# Editing a minibinder against a pectate lyase superfamily protein

The target is a pectate lyase superfamily protein domain-containing protein from flowering plants (Mesangiospermae), possibly a single domain of it.

Target sequence: NAVFYARSFADKGGAQLYVPKGRWLTGSFNLTSHLTLFLEKDAIIIGAEESSQWPIVEPLPSYGQGLDLPGPRHRSLINGYNLTDVVITGNNGLIDGQGSVWWDWLRSHELNHSRPHLVEFLYSEEIVISNLTFLNSPAWSIHPVYCSNVKVHNVTIKTLLDAPLTDGIVPG

Starting binder, 79 residues: SGDRFELTEIERDGERWYRLRNVRDNSGSVFEFRLGDDEEKDELWVKIDADVASTRLWDAAMPVIQELLAALAAARRAR

Computed backbone of the complex, before any changes:
Amino acid sequence: NAVFYARSFADKGGAQLYVPKGRWLTGSFNLTSHLTLFLEKDAIIIGAEESSQWPIVEPLPSYGQGLDLPGPRHRSLINGYNLTDVVITGNNGLIDGQGSVWWDWLRSHELNHSRPHLVEFLYSEEIVISNLTFLNSPAWSIHPVYCSNVKVHNVTIKTLLDAPLTDGIVPG
Amino acid sequence: SGDRFELTEIERDGERWYRLRNVRDNSGSVFEFRLGDDEEKDELWVKIDADVASTRLWDAAMPVIQELLAALAAARRAR
Repeated sequence: NAVFYARSFADKGGAQLYVPKGRWLTGSFNLTSHLTLFLEKDAIIIGAEESSQWPIVEPLPSYGQGLDLPGPRHRSLINGYNLTDVVITGNNGLIDGQGSVWWDWLRSHELNHSRPHLVEFLYSEEIVISNLTFLNSPAWSIHPVYCSNVKVHNVTIKTLLDAPLTDGIVPG
Repeated sequence: SGDRFELTEIERDGERWYRLRNVRDNSGSVFEFRLGDDEEKDELWVKIDADVASTRLWDAAMPVIQELLAALAAARRAR
């Protein structure tokens, strides 16, 4: 309901989806244009550990081999497709990917599709991501592809050093 | 890749951070890295301030970040 209502006000100056203090478990979901997602202090969005909550989608054209595996991939937690004027920000709120289950699956060769990311924008523009902490992403925390005018400031990522960042071809 | 990155050490509030800056463009985009305080956990903290006109900065930075992480982990274990 909130997302649908927010889209109705987009032409009139945008809308805000406010995430209050608390722990909010969710699977993969989509944003809309002209939307501000605001995470309050002590607000935590938590990615579900069940891989079925992260649907399988077609691979990106720029990633011919995929991150971990060729072919279809898991959709990221928070997504934008063909959007404009989107802000994800907060009072230093937290997005927790619960990445350890994904890292374990990758290490044990039990992963059937490439790992998801936390925040992903495709074919989008005028994006601001700020004043947030990302914790233990399954792969990368912020993944803009085919986007323009993306600004990221005052963002902190916390993870484990030995968490697998990729399994495949990586320069360097 | 076609990007060049400059690695420098900086100090912030008494803690040593490593700053990665893309010297090919003067956008002011930076990634800063720090090992977490708990030496029994290999935690990595990354701070990002970037103004990106395109999406290529993220893709170009990943390989450099991964190589830096390996170097930091090896240096910490050697102590």

The binder's fourth strand pairs with the target strand running from Val150 to Leu160, while its helix lies against target Pro144, Val145, Leu161 and Leu165. All structures and binding effects described here are computed, not measured.

## 1. p.Val46Glu/p.Leu69Met

Predicted affinity following p.Val46Glu/p.Leu69Met turns out far lower, with no reliable binding pose. Binder Val46 normally forms a backbone hydrogen bond with target Ile157, and helix residue Leu69 rests against target Leu161. Glutamate favors strands less than valine and may disturb the pairing, although methionine could also contribute.

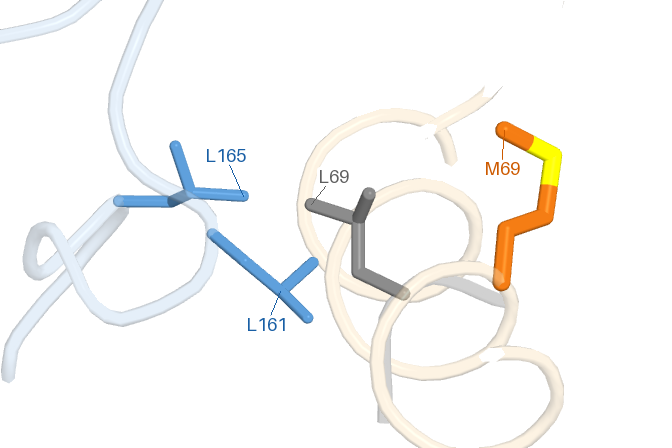
p.Leu69Met, overlaid on the earlier pose near target Leu161 and Leu165, with the old side chain gray, the new one orange and target residues blue. In every panel, a dashed line is a polar contact in that particular model; a bond that most other predictions lack is treated as absent in the text.

## 2. p.Asp51Glu

Mutant p.Asp51Glu gives about the same predicted affinity. Either acid in this binder loop lies against target Lys151, so the longer side chain keeps the charge and gains no partner.

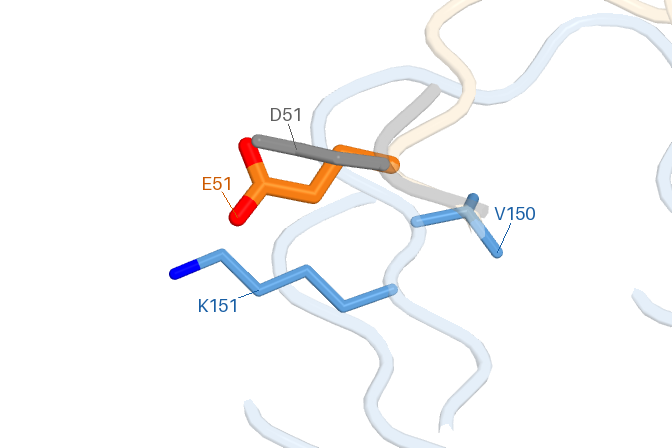
p.Asp51Glu beside target Val150 and Lys151.

## 3. p.Ala53Leu

Against the best design so far, p.Ala53Leu is predicted to bind more tightly, and it is kept. Alanine in this loop only grazes the target. Leucine reaches target Ile142 and Val152 and takes over from binder Val52 the backbone hydrogen bond to target Val150. Binder Trp58 also gains contact with target Trp140 and Ile157. Covering this hydrophobic surface probably explains the gain.

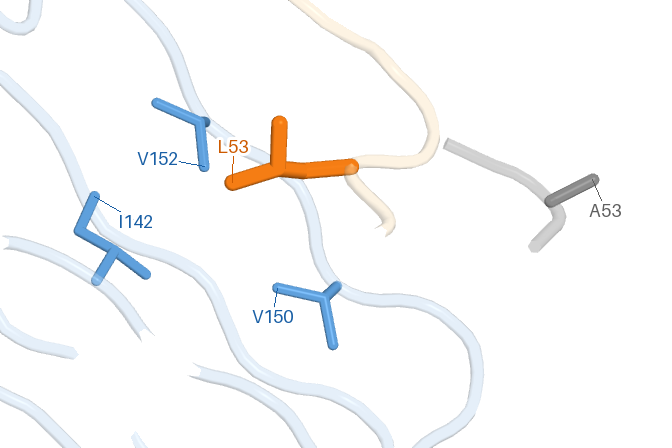
p.Ala53Leu near target Ile142, Val150 and Val152, with the old binder overlaid on the new pose.

## 4. p.Asp42Met/p.Thr55Met

In the model, p.Asp42Met/p.Thr55Met renders the binder less sticky toward the target. Loop position 42 keeps its backbone hydrogen bond and packing with target Leu161. In the helix, Thr55 touches target Val170 and hydrogen-bonds to its backbone, whereas Met55 only contacts target Ile169. Losing the hydroxyl is a plausible cause, but neither edit is tested alone.

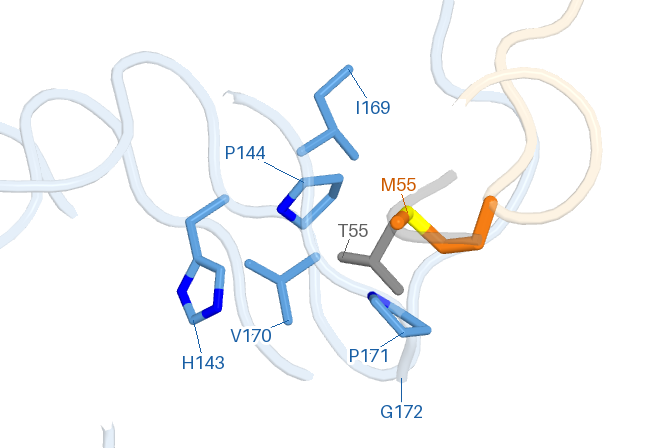
p.Thr55Met among target His143, Pro144, Ile169 and Val170.

## 5. p.Trp58Phe

The edit p.Trp58Phe leaves predicted binding essentially unmoved and is not kept. Both rings at this helix position meet target Trp140 and Ile157, suggesting that the smaller aromatic suffices.

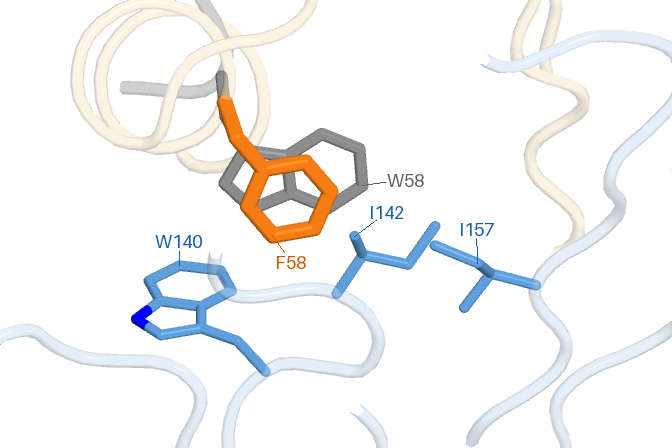
p.Trp58Phe near target Trp140, Ile142 and Ile157.

## 6. p.Asp59Ala

Computed affinity following p.Asp59Ala turns out higher, and the edit is carried forward. Both residues only brush target Trp140, so contacts do not explain the gain. Alanine may stabilize the binder helix or remove an unfavorable charge beside the target's aromatic ring.

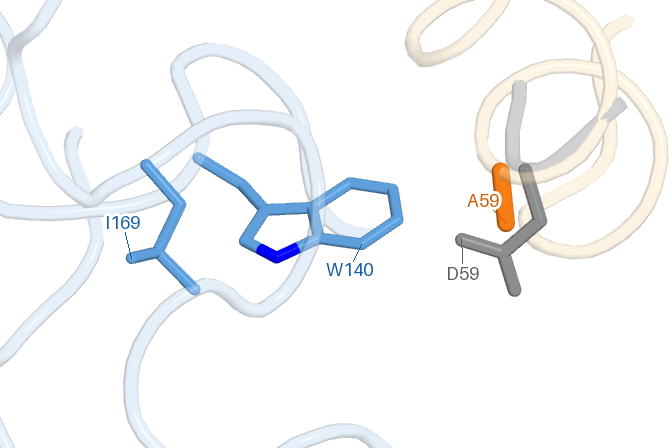
p.Asp59Ala near target Trp140 and Ile169.

## 7. p.Leu44Phe

Mutant p.Leu44Phe shows a loss of predicted affinity. This strand residue keeps its backbone hydrogen bond to target Thr159 and its packing with Thr159 and Leu161, and adds target Leu160. Extra contact therefore does not account for the result; the rigid ring may fit less comfortably than leucine.

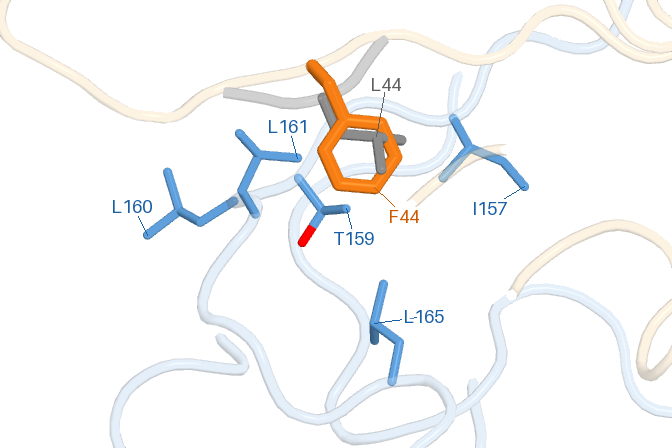
p.Leu44Phe beside target Thr159, Leu160 and Leu161.

## 8. p.Ala50Pro/p.Asp51Ser/p.Leu53Ala/p.Gln66Leu

Against the best design so far, p.Ala50Pro/p.Asp51Ser/p.Leu53Ala/p.Gln66Leu is predicted to bind far more weakly, and no dependable pose emerges. Proline removes the amide hydrogen at binder position 50, whose backbone pairs with target Val152, while Ala53 undoes the gain of mutant 3. Binder Asp51 and Gln66 have little contact to lose. The first two changes mentioned are the likelier causes, though their shares are unknown.

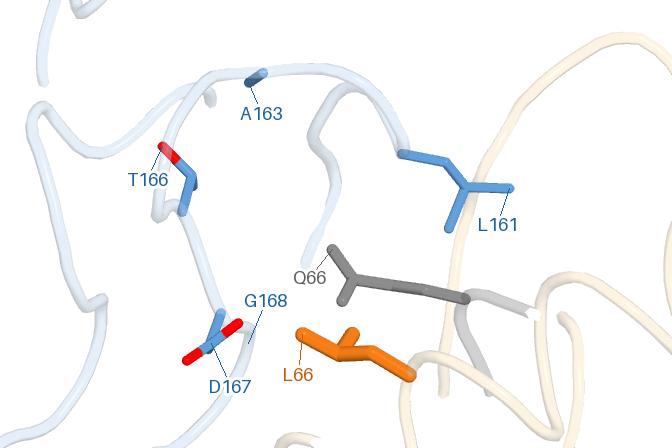
p.Gln66Leu near target Leu161, Ala163 and Thr166.

## 9. p.Gly2Ala/p.Trp58Phe

In the model, p.Gly2Ala/p.Trp58Phe makes the binder stickier, and both edits are kept. Loop position 2 has no stable target contact, and Phe58 retains target Trp140 and Ile157. Binder Ala59 now settles against Trp140, and binder Gln66 against target Leu165. Since p.Trp58Phe was neutral in mutant 5, the gain may depend on Ala2 or on the neighboring Ala59 introduced since.

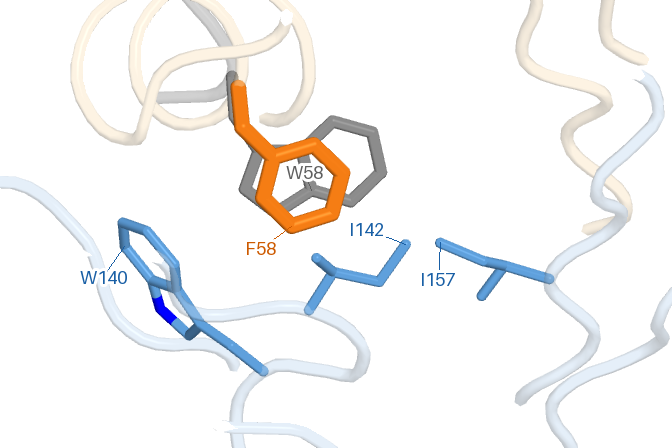
p.Trp58Phe with target Trp140, Ile142 and Ile157.

## 10. p.Glu43Leu/p.Thr55Ser

The pair p.Glu43Leu/p.Thr55Ser greatly impairs predicted binding. Strand residue Leu43 gains packing with target Thr159 and Leu160. Ser55 still hydrogen-bonds to the backbone of target Pro144 but loses threonine's contacts with target Trp140 and Val170. Binder Asp42 and Leu69 also stop packing against target Leu161. Together with mutant 4, this suggests that both the methyl and hydroxyl of threonine matter, although each test includes another edit.

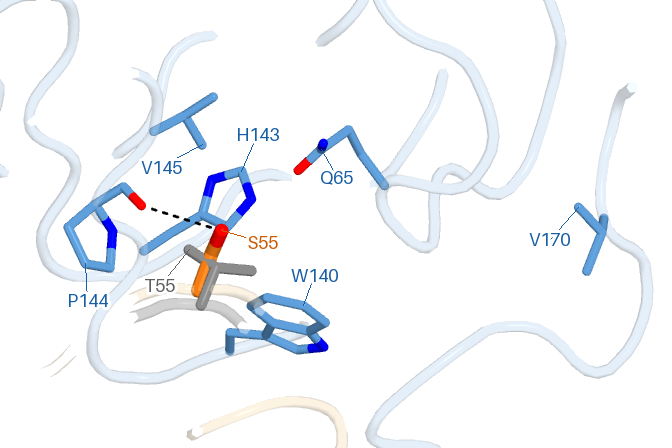
p.Thr55Ser among target Trp140, Pro144 and Val170.

## 11. p.Trp45Pro

Predicted affinity following p.Trp45Pro turns out far lower, and the pose becomes uncertain. Binder Trp45 lies against target Lys158, between Leu44 and Val46, which both pair with the target backbone. Proline lacks an amide hydrogen and restricts backbone geometry, so it probably distorts this strand.

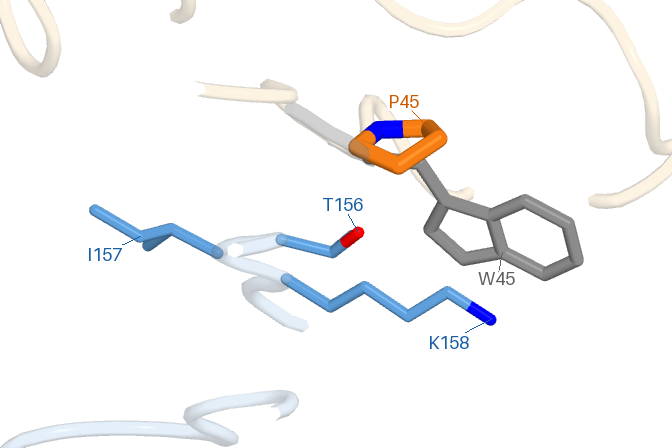
p.Trp45Pro opposite target Thr156, Ile157 and Lys158.

## 12. p.Leu35Ile

Mutant p.Leu35Ile shows a large loss of predicted affinity. In the binder's third strand, isoleucine contacts target Leu161 more fully than leucine does. However, binder Phe58 loses target Ile157, and Ala59 loses target Trp140. Branching nearer the backbone may disturb the binder's core and shift its helix.

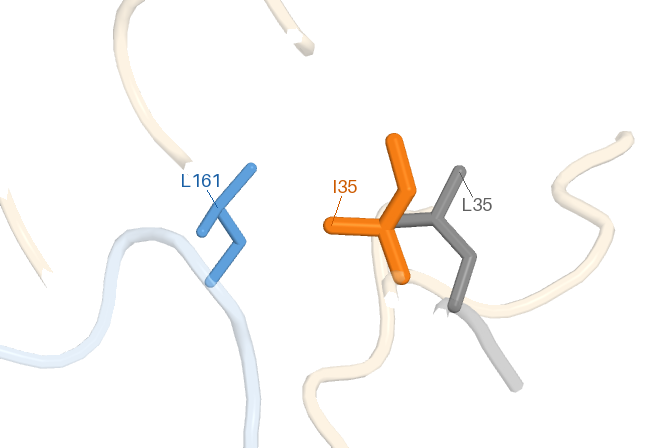
p.Leu35Ile beside target Leu161.

## 13. p.Trp45Glu/p.Asp51Pro/p.Val52Glu/p.Pro63Arg

Against the best design so far, p.Trp45Glu/p.Asp51Pro/p.Val52Glu/p.Pro63Arg is predicted to bind more tightly, and all four edits are kept. Binder Glu45 adds target Thr156 and stays against Lys158, whose charge it complements. Glu52 gains hydrogen bonds to the backbone of target Asn149 and Val150. Pro51 and Arg63 touch the target only lightly, but proline may stiffen the loop, and removing Pro63 may regularize the helix. No single edit can be credited.

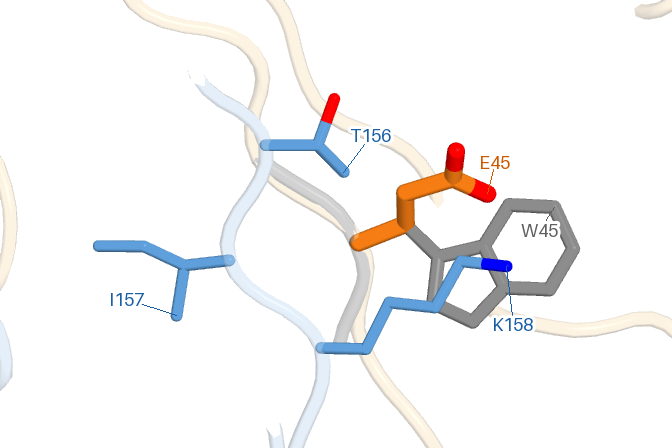
p.Trp45Glu opposite target Thr156, Ile157 and Lys158.

## 14. p.Glu52Arg/p.Leu53Phe

In the model, p.Glu52Arg/p.Leu53Phe leaves the binder about as sticky as before, and it is not kept. Arg52 loses the glutamate's hydrogen bonds. Phe53 retains target Ile142 and Val152 and spreads onto Pro144 and Val150. These effects may cancel, or both may be small.

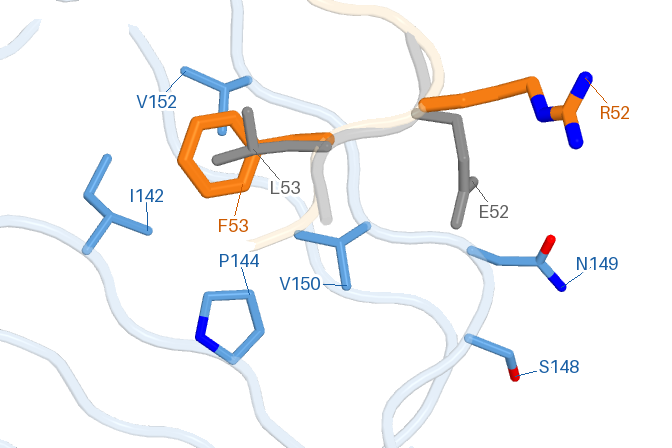
p.Leu53Phe and p.Glu52Arg near target Ile142, Pro144, Asn149, Val150 and Val152.

## 15. p.Lys41Arg/p.Leu68Lys

The pair p.Lys41Arg/p.Leu68Lys improves predicted binding and is carried forward. Loop residue Arg41 reaches target Leu160, which lysine does not steadily touch. Helix position 68 stays out of contact, though lysine may suit it better if it is exposed. Binder Lys47 gains target Thr156 and loses a hydrogen bond to Asn154. The arginine contact is a plausible but unisolated contributor.

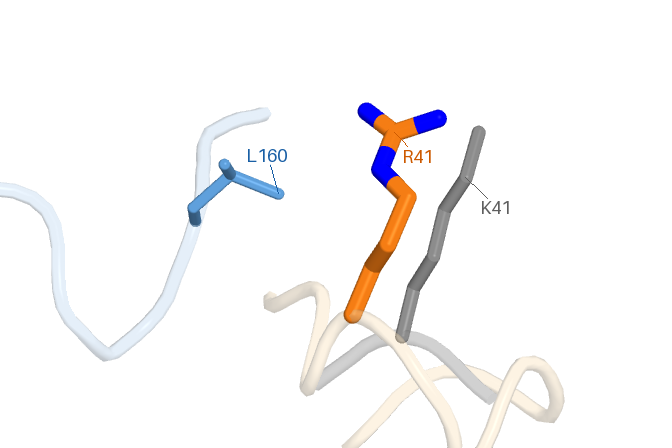
p.Lys41Arg beside target Leu160.

## 16. p.Glu45Trp

Computed affinity following p.Glu45Trp turns out about unchanged, and Glu45 stays. Tryptophan keeps target Lys158 but gives up Thr156. A complementary charge thus seems unnecessary here, and the gain in mutant 13 probably owes more to its other edits.

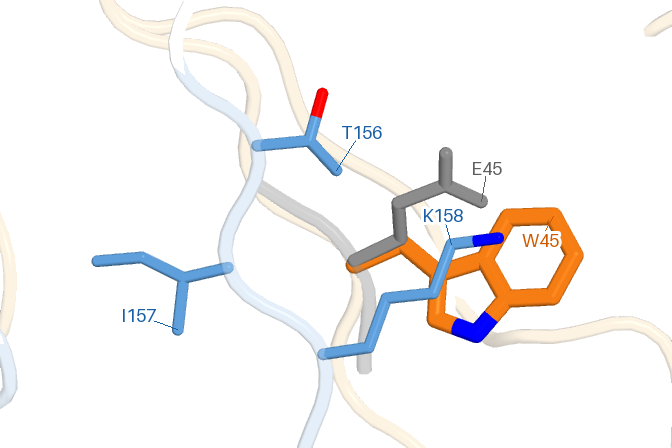
p.Glu45Trp opposite target Thr156, Ile157 and Lys158.

## 17. p.Glu45Pro/p.Pro51Ser

Mutant p.Glu45Pro/p.Pro51Ser shows a large loss of predicted affinity. Pro45 still meets target Lys158, and Ser51 barely reaches the target. Binder Arg41, Asp42 and Leu44 lose their packing with target Leu160, Leu161 and Thr159, respectively. Given mutant 11, proline probably loosens this end of the strand.

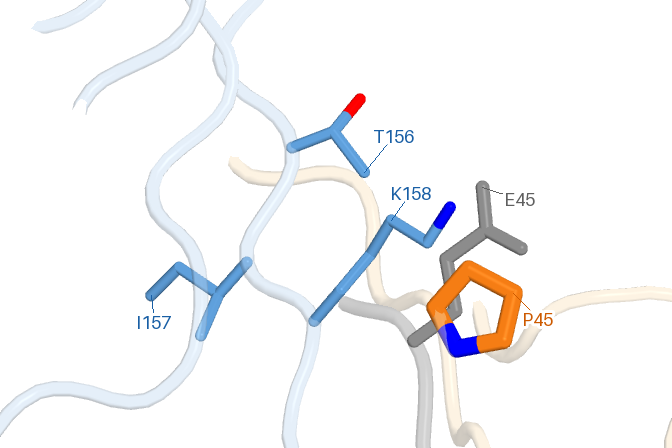
p.Glu45Pro opposite target Thr156, Ile157 and Lys158.

## The resulting design

Mutant 15 is the best overall, with a confidently modelled interface and far better predicted binding than the start. It carries p.Gly2Ala/p.Lys41Arg/p.Trp45Glu/p.Asp51Pro/p.Val52Glu/p.Ala53Leu/p.Trp58Phe/p.Asp59Ala/p.Pro63Arg/p.Leu68Lys.

Final sequence: SADRFELTEIERDGERWYRLRNVRDNSGSVFEFRLGDDEERDELEVKIDAPELSTRLFAAAMRVIQEKLAALAAARRAR

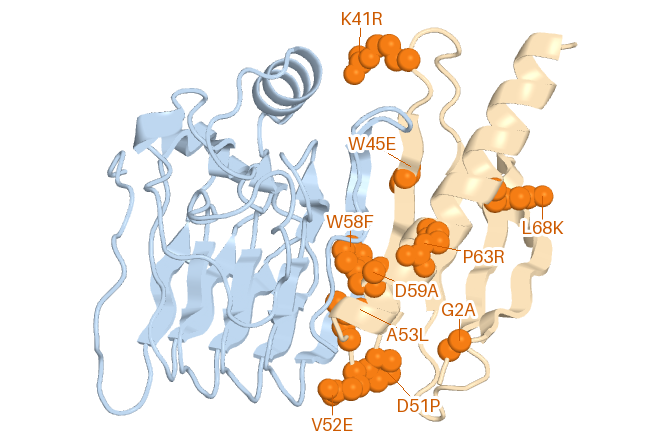
The final complex, with the target pale blue, the binder pale orange and side chains that differ from the start as orange spheres.

## What the target wants

The predictions favor an unbroken strand pairing, with binder residues 42, 44, 46, 48 and 50 hydrogen-bonding to the target backbone from Leu161 to Val152. Position 45 accepts glutamate or tryptophan, provided the strand stays regular.

They also favor well-fitted hydrophobic side chains: leucine at binder position 44 against target Leu161, Ile48 against Val152 and Ile157, leucine or possibly phenylalanine at 53 against Ile142 and Val152, and an aromatic at 58 against Trp140 and Ile157. Binder Thr55 supplies both packing and a hydrogen bond, Ala59 sits beside target Trp140, and Arg41 may add support at target Leu160.

The predictions argue against proline at binder position 45, phenylalanine at 44, isoleucine at 35 and aspartate at 59. Proline at 50, glutamate at 46 and replacements for Thr55 are also suspect, though tested only alongside other edits. Added contact alone does not reliably improve predicted binding.